# Replacements in a minibinder against an RNA 2',3'-cyclic phosphodiesterase

A phenylalanine on one of the target's strands was the landmark of this site, with two strands and a helix of the 92-residue starting binder gathered around it. The target was an RNA 2',3'-cyclic phosphodiesterase from Bacillota.

Target sequence: MRLFIAITLSKEMKNALIAYMHQLKKQGVEGRYVPAQNLHMTLAFIGEYGDPDKVKRVIEQVPMPHFRLTLSEQGRFGNLLWAGVKGNQKLKTYVKELRTALQQNEIPFDHDHFVPHITLVRKSSAKKPYQAKLPRAEMVVEKVSLMKSEMRDGKVIYREL

Starting binder: MIKAKVRSEGDKLIVTYDGKEYELEVVKVEEKFEGTPAIYLRIDGKKFKLAKAEENVVLALAPSVYDDGKQELTPAAAKALSKDVDIVIEEL

A model of the two together, with the target as the first chain:
């Protein structure tokens, strides 16, 4: 199973991101736009792993704080366009503790540095500069989800376990 | 794993390790399926991967190169790196 741990987004947050992606499309930004049902913030990417129940037990061992995510700033990693959130120490601390727990339980995960982001467009390109405003939106985070990534009929499907 | 410091200097990035300064080039930002993209560097003709950095450093370095090889040190990145900041690099 291809597994990752993520924050799933509220309907209001998804709607704000859809509106932002529409602005990008209208301004000629090409690329592979993430379907609304697939929008999320990854906290830890595990990859292929055979014991999802062990991962769930690790998640349950790490106390999840309650905090607010607020959309702020947009950015890119090369040609990957994303939406960011306001700086949030509770989120950063939680991710550090979660990743430590994964390592202590010998669950492999991507150790690259954590930067909070929500991927919107992959392999983007634009012929001219564009300007799009990320709408204001926020949500309360009270849990994280163990997600499974599957391919069905050439499409990526995410399912909460 | 090598501890180093990076700062901007004009439109250049300067890295210090082993007591010596070099020009640092961000050569590739590799898109990954889920997670933060990998950032690859060239220092003194040698190839490195950015192994550890604070979020603001990643945000400064990650938009520095496009797929076609164009380089860009934004004003925000220059400000974020106006003083030495710590990084960890891994020689490839």
């Amino acid at each position: 199973m291809r597994l990752f741990i993520a924050i799933t987004l509220s309907k209001e947050m998804k709607n704000a991101l859809i509106a932002y992606m529409h602005q990008l499309k209208k301004q000629g930004v090409e690329g592979r736009y993430v379907p609304a049902q697939n929008l999320h913030m990854t906290l830890a990417f595990i990859g292929e792993y055979g014991d999802p129940d062990k991962v769930k037990r690790v998640i349950e061992q790490v106390p999840m704080p309650h905090f607010r995510l607020t959309l702020s700033e947009q950015g890119r990693f090369g040609n990957l366009l994303w939406a960011g959130v306001k700086g949030n120490q509770k989120l950063k601390t939680y991710v550090k503790e979660l990743r430590t727990a994964l390592q202590q339980n010998e669950i492999p995960f991507d150790h690259d540095h954590f930067v909070p982001h929500i991927t919107l467009v992959r392999k983007s390109s634009a012929k001219k500069p564009y300007q799009a405003k990320l709408p204001r939106a926020e949500m309360v985070v009270e849990k994280v989800s163990l997600m499974k990534s599957e391919m069905r009929d050439g499409k990526v499907i995410y399912r909460e376990l | 794993m090598i501890k180093a410091k990076v700062r901007s200097e004009g439109d250049k990035l300067i890295v210090t390790y082993d007591g010596k300064e070099y020009e640092l080039e961000v050569v590739k930002v590799e898109e990954k399926f889920e997670g933060t993209p990998a950032i690859y560097l060239r220092i003194d003709g040698k190839k490195f991967k950015l192994a550890k950095a604070e979020e603001n450093v990643v945000l400064a370095l990650a938009p520095s190169v496009y797929d076609d090889g164009k380089q860009e040190l934004t004003p925000a990145a220059a400000k974020a790196l106006s003083k030495d900041v710590d990084i960890v690099i891994e020689e490839l």

Besides that phenylalanine, F77, the target offered hydrophobic surface at W82 and V115, an acidic loop carrying D110 and D112, and a polar region around H40, T42, H117 and T119. All structures, and the effect of every replacement, were computed rather than measured. Each variant was made from the best design so far, called the template.

## 1. Positions 63 and 66

P to E at position 63 with Y to E at position 66 was predicted to be unfavorable for binding. The helix proline and loop tyrosine had both rested against target R76 and hydrogen-bonded to it, the proline through its backbone. Glutamates might have paired with that arginine, but the variant could not be placed reliably, leaving the cause open.

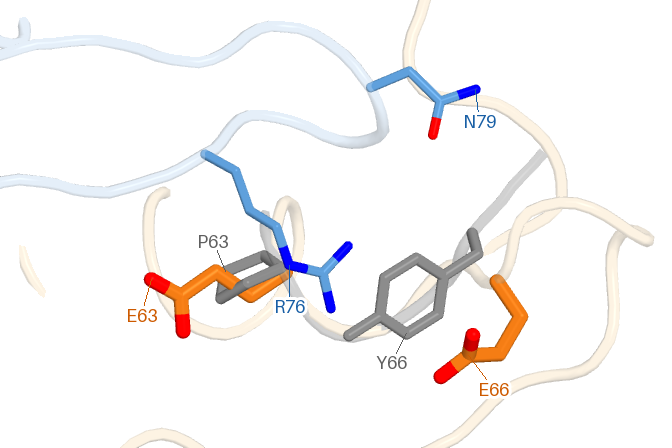
Glutamates at binder positions 63 and 66 near target R76 and N79, with old side chains gray, new ones orange and target residues blue. Dashes in these pictures mark polar contacts in a single prediction; a bond that most other predictions lack is treated as absent in the text.

## 2. Positions 34 and 63

I'd call E to G at position 34 with P to Q at position 63 a predicted winner. Loop residue 34 gave up hydrogen bonds to target H40, T42 and Y158, while binder E31 gained bonds to target H117 and T119. The glutamine added one to the backbone of target R76. Perhaps glycine let the loop settle differently, though neither replacement was isolated. Both were carried forward.

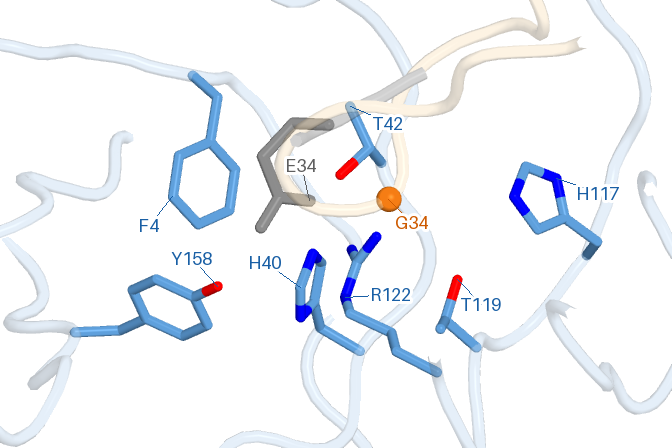
E to G at position 34, with target H40, T42, H117 and T119.

## 3. Positions 33 and 67

With F to E at position 33 and D to T at position 67, predicted affinity improved. The loop phenylalanine had lain against target R2 and F45. Glutamate kept the F45 contact, formed a salt bridge with R2 and hydrogen-bonded to target S149 and Y158. That polar fit plausibly outweighed position 67 losing its hold on target N79. Both replacements entered the template.

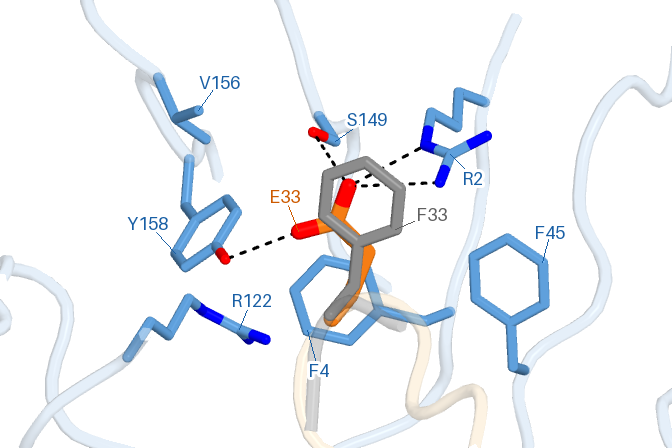
F to E at position 33, among target R2, F45, S149 and Y158.

## 4. Position 36

The variant with T to Y at position 36 was expected to bind far less avidly than the template. This strand threonine had sat against target D112, H113 and F114. Tyrosine kept those neighbors and reached target L43 and R99 as well, so the contacts did not explain the drop.

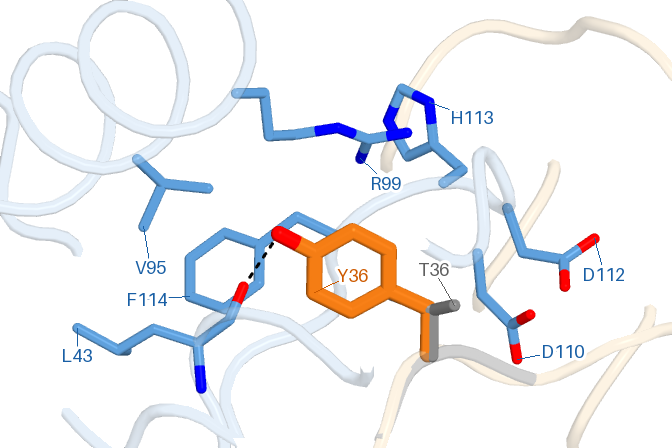
T to Y at position 36, beside target L43, R99, D112, H113 and F114.

## 5. Positions 34 and 35

The binder bearing G to L at position 34 and G to A at position 35 badly underperformed the template in the prediction. Leucine met target F4, F45 and Y158, and alanine met F45 and D110. However, the backbone bond from position 34 to target H117 disappeared, as did binder E31's links to target H117, T119 and R122. The added side chains probably reseated this turn.

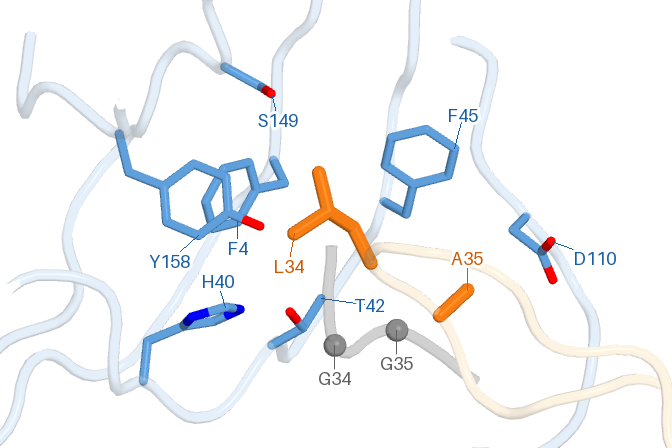
Leucine and alanine at binder positions 34 and 35, near target F4, F45, D110 and Y158.

## 6. Positions 34 and 63

For G to H at position 34 with Q to Y at position 63, modelled binding strength seemed far lower than the template's. Glycine's backbone had bonded to target H117, while the glutamine only grazed target R76 and G78. No dependable complex emerged, but the result fitted a preference for glycine at position 34.

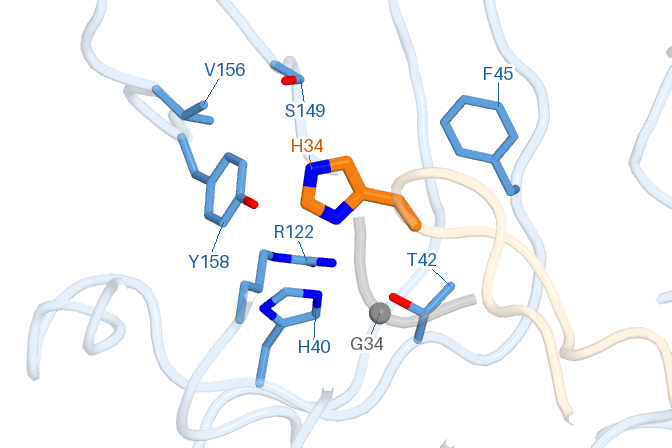
G to H at position 34, with target H40, T42, F45 and Y158.

## 7. Positions 50 and 53

L to D at position 50 with A to N at position 53 was computed to be highly unfavorable for binding. The strand leucine had only brushed target D112, and the loop alanine target H113. Such light contacts explained little, and the variant's placement was uncertain. Aspartate may have repelled D112 or disturbed the binder's own fold.

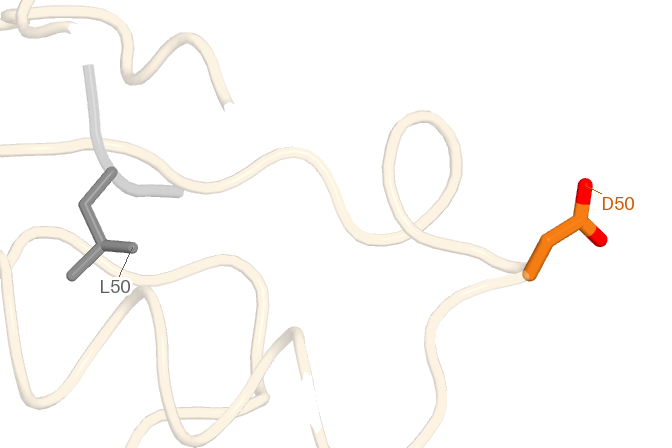
L to D at position 50, overlaid on the template's pose, with no target residue near enough to draw.

## 8. Position 59

I'd call L to F at position 59 a heavy loser for predicted binding. From the helix, leucine had nestled against target W82 and V115. Phenylalanine kept both and added F77, but binder G34 lost its bond to target H117. The larger ring may have nudged the rest of the interface, although the contact changes looked small for such a loss.

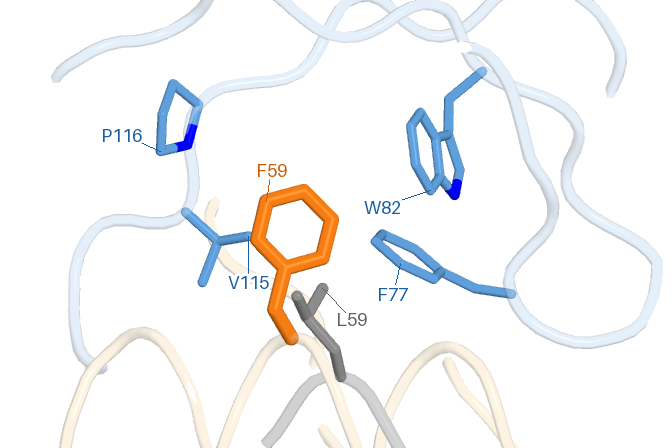
L to F at position 59, against target F77, W82 and V115.

## 9. Positions 33 and 37

With E to I at position 33 and P to F at position 37, predicted affinity was compromised. Isoleucine retained backbone bonds to target H40 and T42 but lost the polar links to R2, S149 and Y158, the likeliest cost. On the strand, phenylalanine kept proline's contacts with target F77 and V115, reached L80 and H117, and paired backbones with H113.

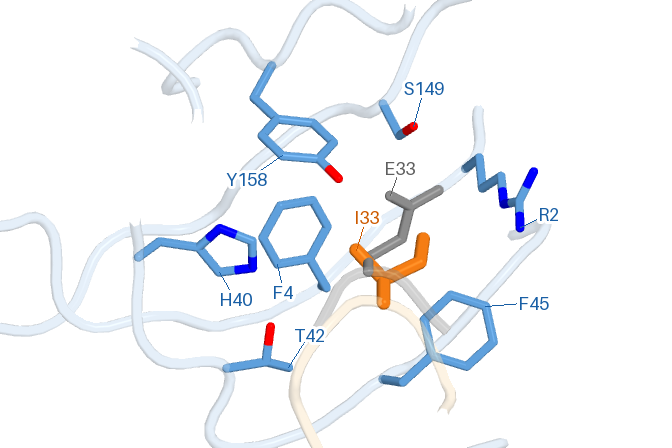
E to I at position 33, among target R2, F45, S149 and Y158.

## 10. Position 38

The variant with A to H at position 38 was expected to bind less avidly than the template. The strand alanine had scarcely reached target D112, whereas histidine hydrogen-bonded to both D110 and D112. Those gains left the result unexplained, unless they failed to repay the cost of stripping water from the carboxylates.

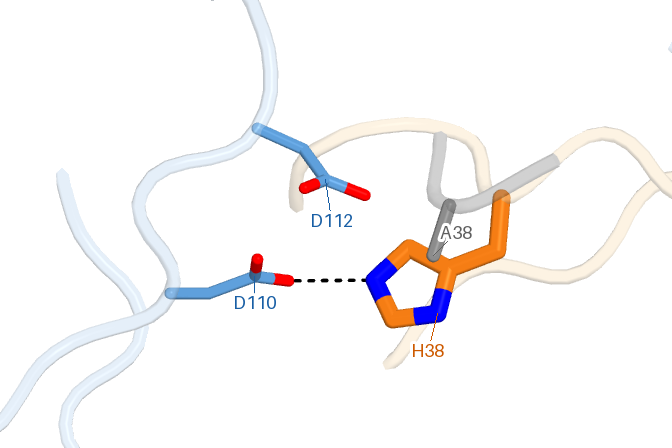
A to H at position 38, beside target D110 and D112.

## 11. Position 31

The binder bearing E to N at position 31 fell far behind the template in modelled binding. This strand glutamate had hydrogen-bonded to target H117 and T119 and formed a salt bridge with R122. The variant had no trustworthy placement, but a shorter, neutral asparagine presumably could not sustain that network.

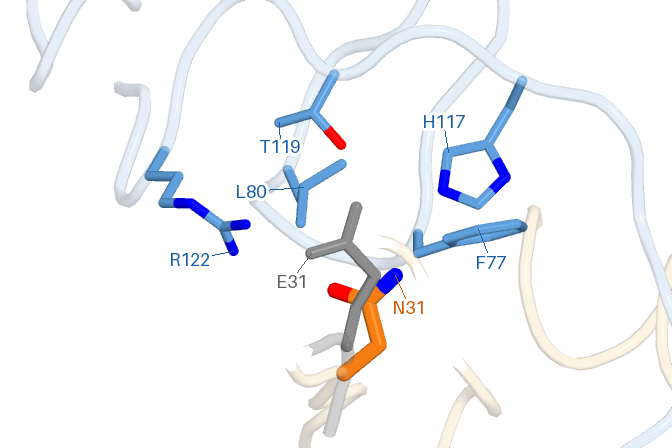
E to N at position 31, with target L80, H117, T119 and R122.

## 12. Position 49

For K to E at position 49, computed binding strength seemed far below the template's. The strand lysine had formed a salt bridge with target D112. Reversing the charge probably turned attraction into repulsion, though the resulting complex was too uncertain to inspect.

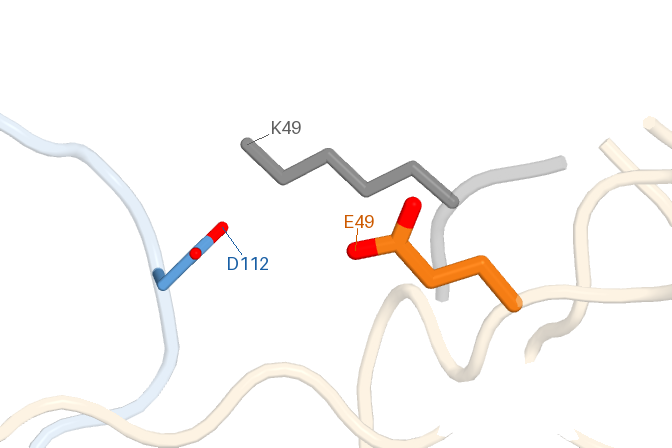
K to E at position 49, near target D112.

## 13. Positions 31 and 36

E to H at position 31 with T to L at position 36 was predicted to be unfavorable for binding. Histidine kept a bond to target H117 but lost T119 and R122, while leucine traded target D112 and F114 for V115 and a backbone bond with H113. The binder shifted, and its E33 lost the salt bridge to target R2. Losing both arginine pairings plausibly accounted for the decline.

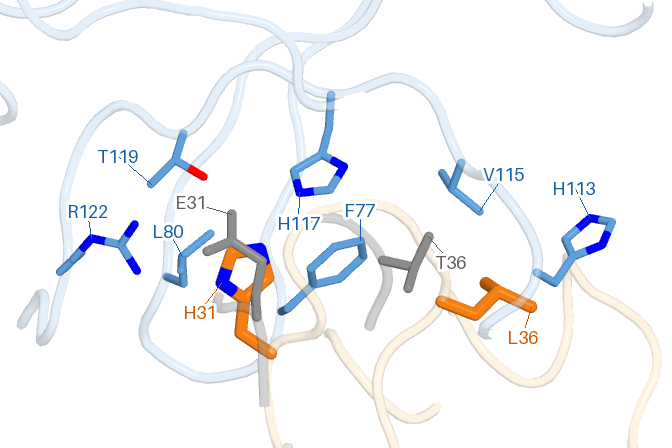
Histidine and leucine at binder positions 31 and 36, with target H113, V115, H117 and R122.

## 14. Positions 32 and 63

I'd call K to R at position 32 with Q to L at position 63 a predicted loser by a wide margin. The strand lysine had leaned on target F45, and the glutamine had skimmed target R76 and G78. Without a credible model of the complex, neither replacement could be singled out.

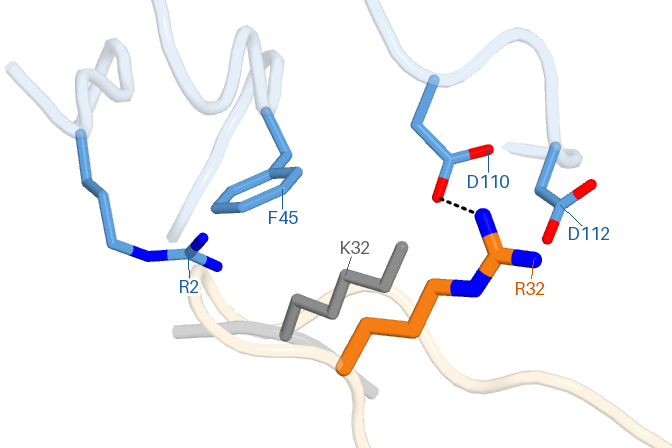
K to R at position 32, near target R2, F45, D110 and D112.

## 15. Position 37

With P to I at position 37, modelled affinity improved. Isoleucine preserved the packing against target F77 and V115 and added a backbone hydrogen bond with H113, probably because it has the amide hydrogen that proline lacks. Phenylalanine had made that bond too, but with more bulk and alongside the loss of binder E33. Isoleucine joined the template.

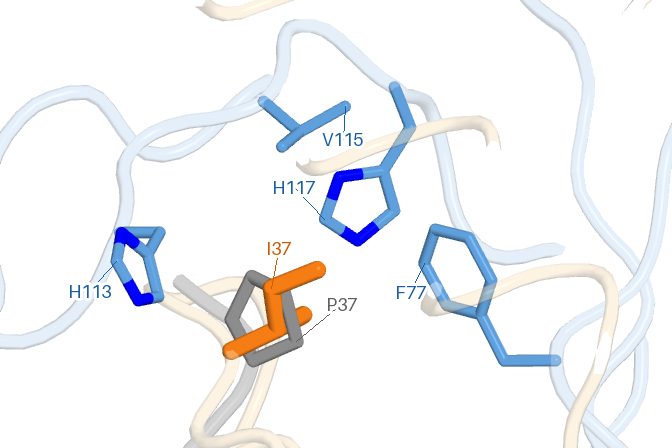
P to I at position 37, against target F77, H113 and V115.

## 16. Positions 59 and 67

The variant with L to I at position 59 and T to A at position 67 was expected to bind less avidly than the template. Leucine had by now spanned target F77, W82 and V115, whereas isoleucine reached only V115. Alanine exchanged contact with target G78 for a backbone bond to N79. The lost aromatic packing seemed the likelier cost.

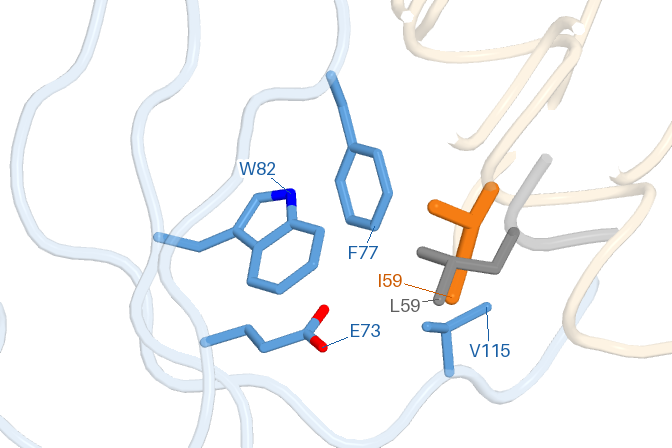
L to I at position 59, with target F77, W82 and V115.

## 17. Positions 37 and 38

The binder bearing I to Y at position 37 and A to Y at position 38 greatly underperformed the template in predicted binding. Isoleucine had fitted against target F77 and V115, and alanine against D112. Two adjacent rings may have overcrowded this strand, but no reliable arrangement emerged to confirm it.

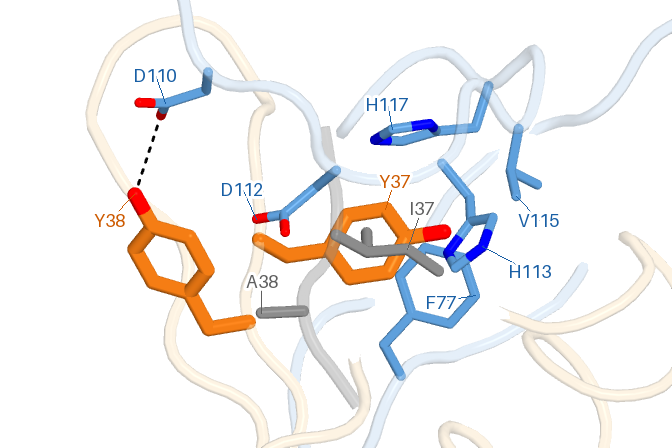
Tyrosines at binder positions 37 and 38, near target F77, D112, H113 and V115.

## 18. Position 49

For K to L at position 49, predicted binding strength seemed lower than the template's. The salt bridge to target D112 vanished, and leucine found no lasting partner. Removing the charge cost less than reversing it had on the earlier template, consistent with an electrostatic role.

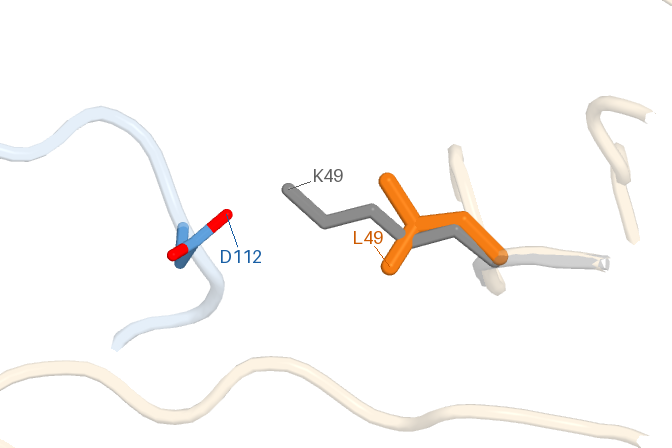
K to L at position 49, near target D112.

## What this target wants from a binder

Variant 15 was the best overall, with predicted binding far better than the start's. It carried F to E at position 33, E to G at 34, P to I at 37, P to Q at 63 and D to T at 67.

Final binder: MIKAKVRSEGDKLIVTYDGKEYELEVVKVEEKEGGTIAIYLRIDGKKFKLAKAEENVVLALAQSVYTDGKQELTPAAAKALSKDVDIVIEEL

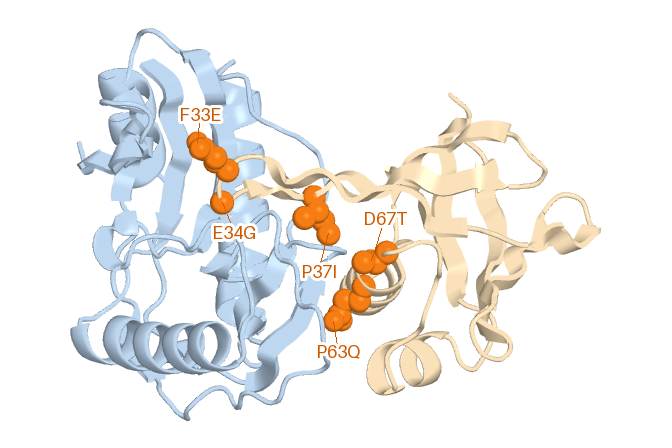
The final complex, with the target pale blue, the binder pale orange and side chains that differ from the start as orange spheres.

The predictions favored three charged anchors on the binder: glutamate at 31 for target H117, T119 and R122, glutamate at 33 for target R2 and S149, and lysine at 49 for target D112. Against target F77, W82 and V115 they favored medium-sized aliphatic side chains, namely leucine at 59 and isoleucine at 37, the latter also pairing its backbone with target H113. Small residues fared best at binder positions 34, 35, 36 and 38, although the evidence for 33 to 35 came only from paired replacements.

The predictions disfavored removing or reversing the anchoring charges, and placing rings at binder positions 36, 38 or 59, even when those rings touched more of the target.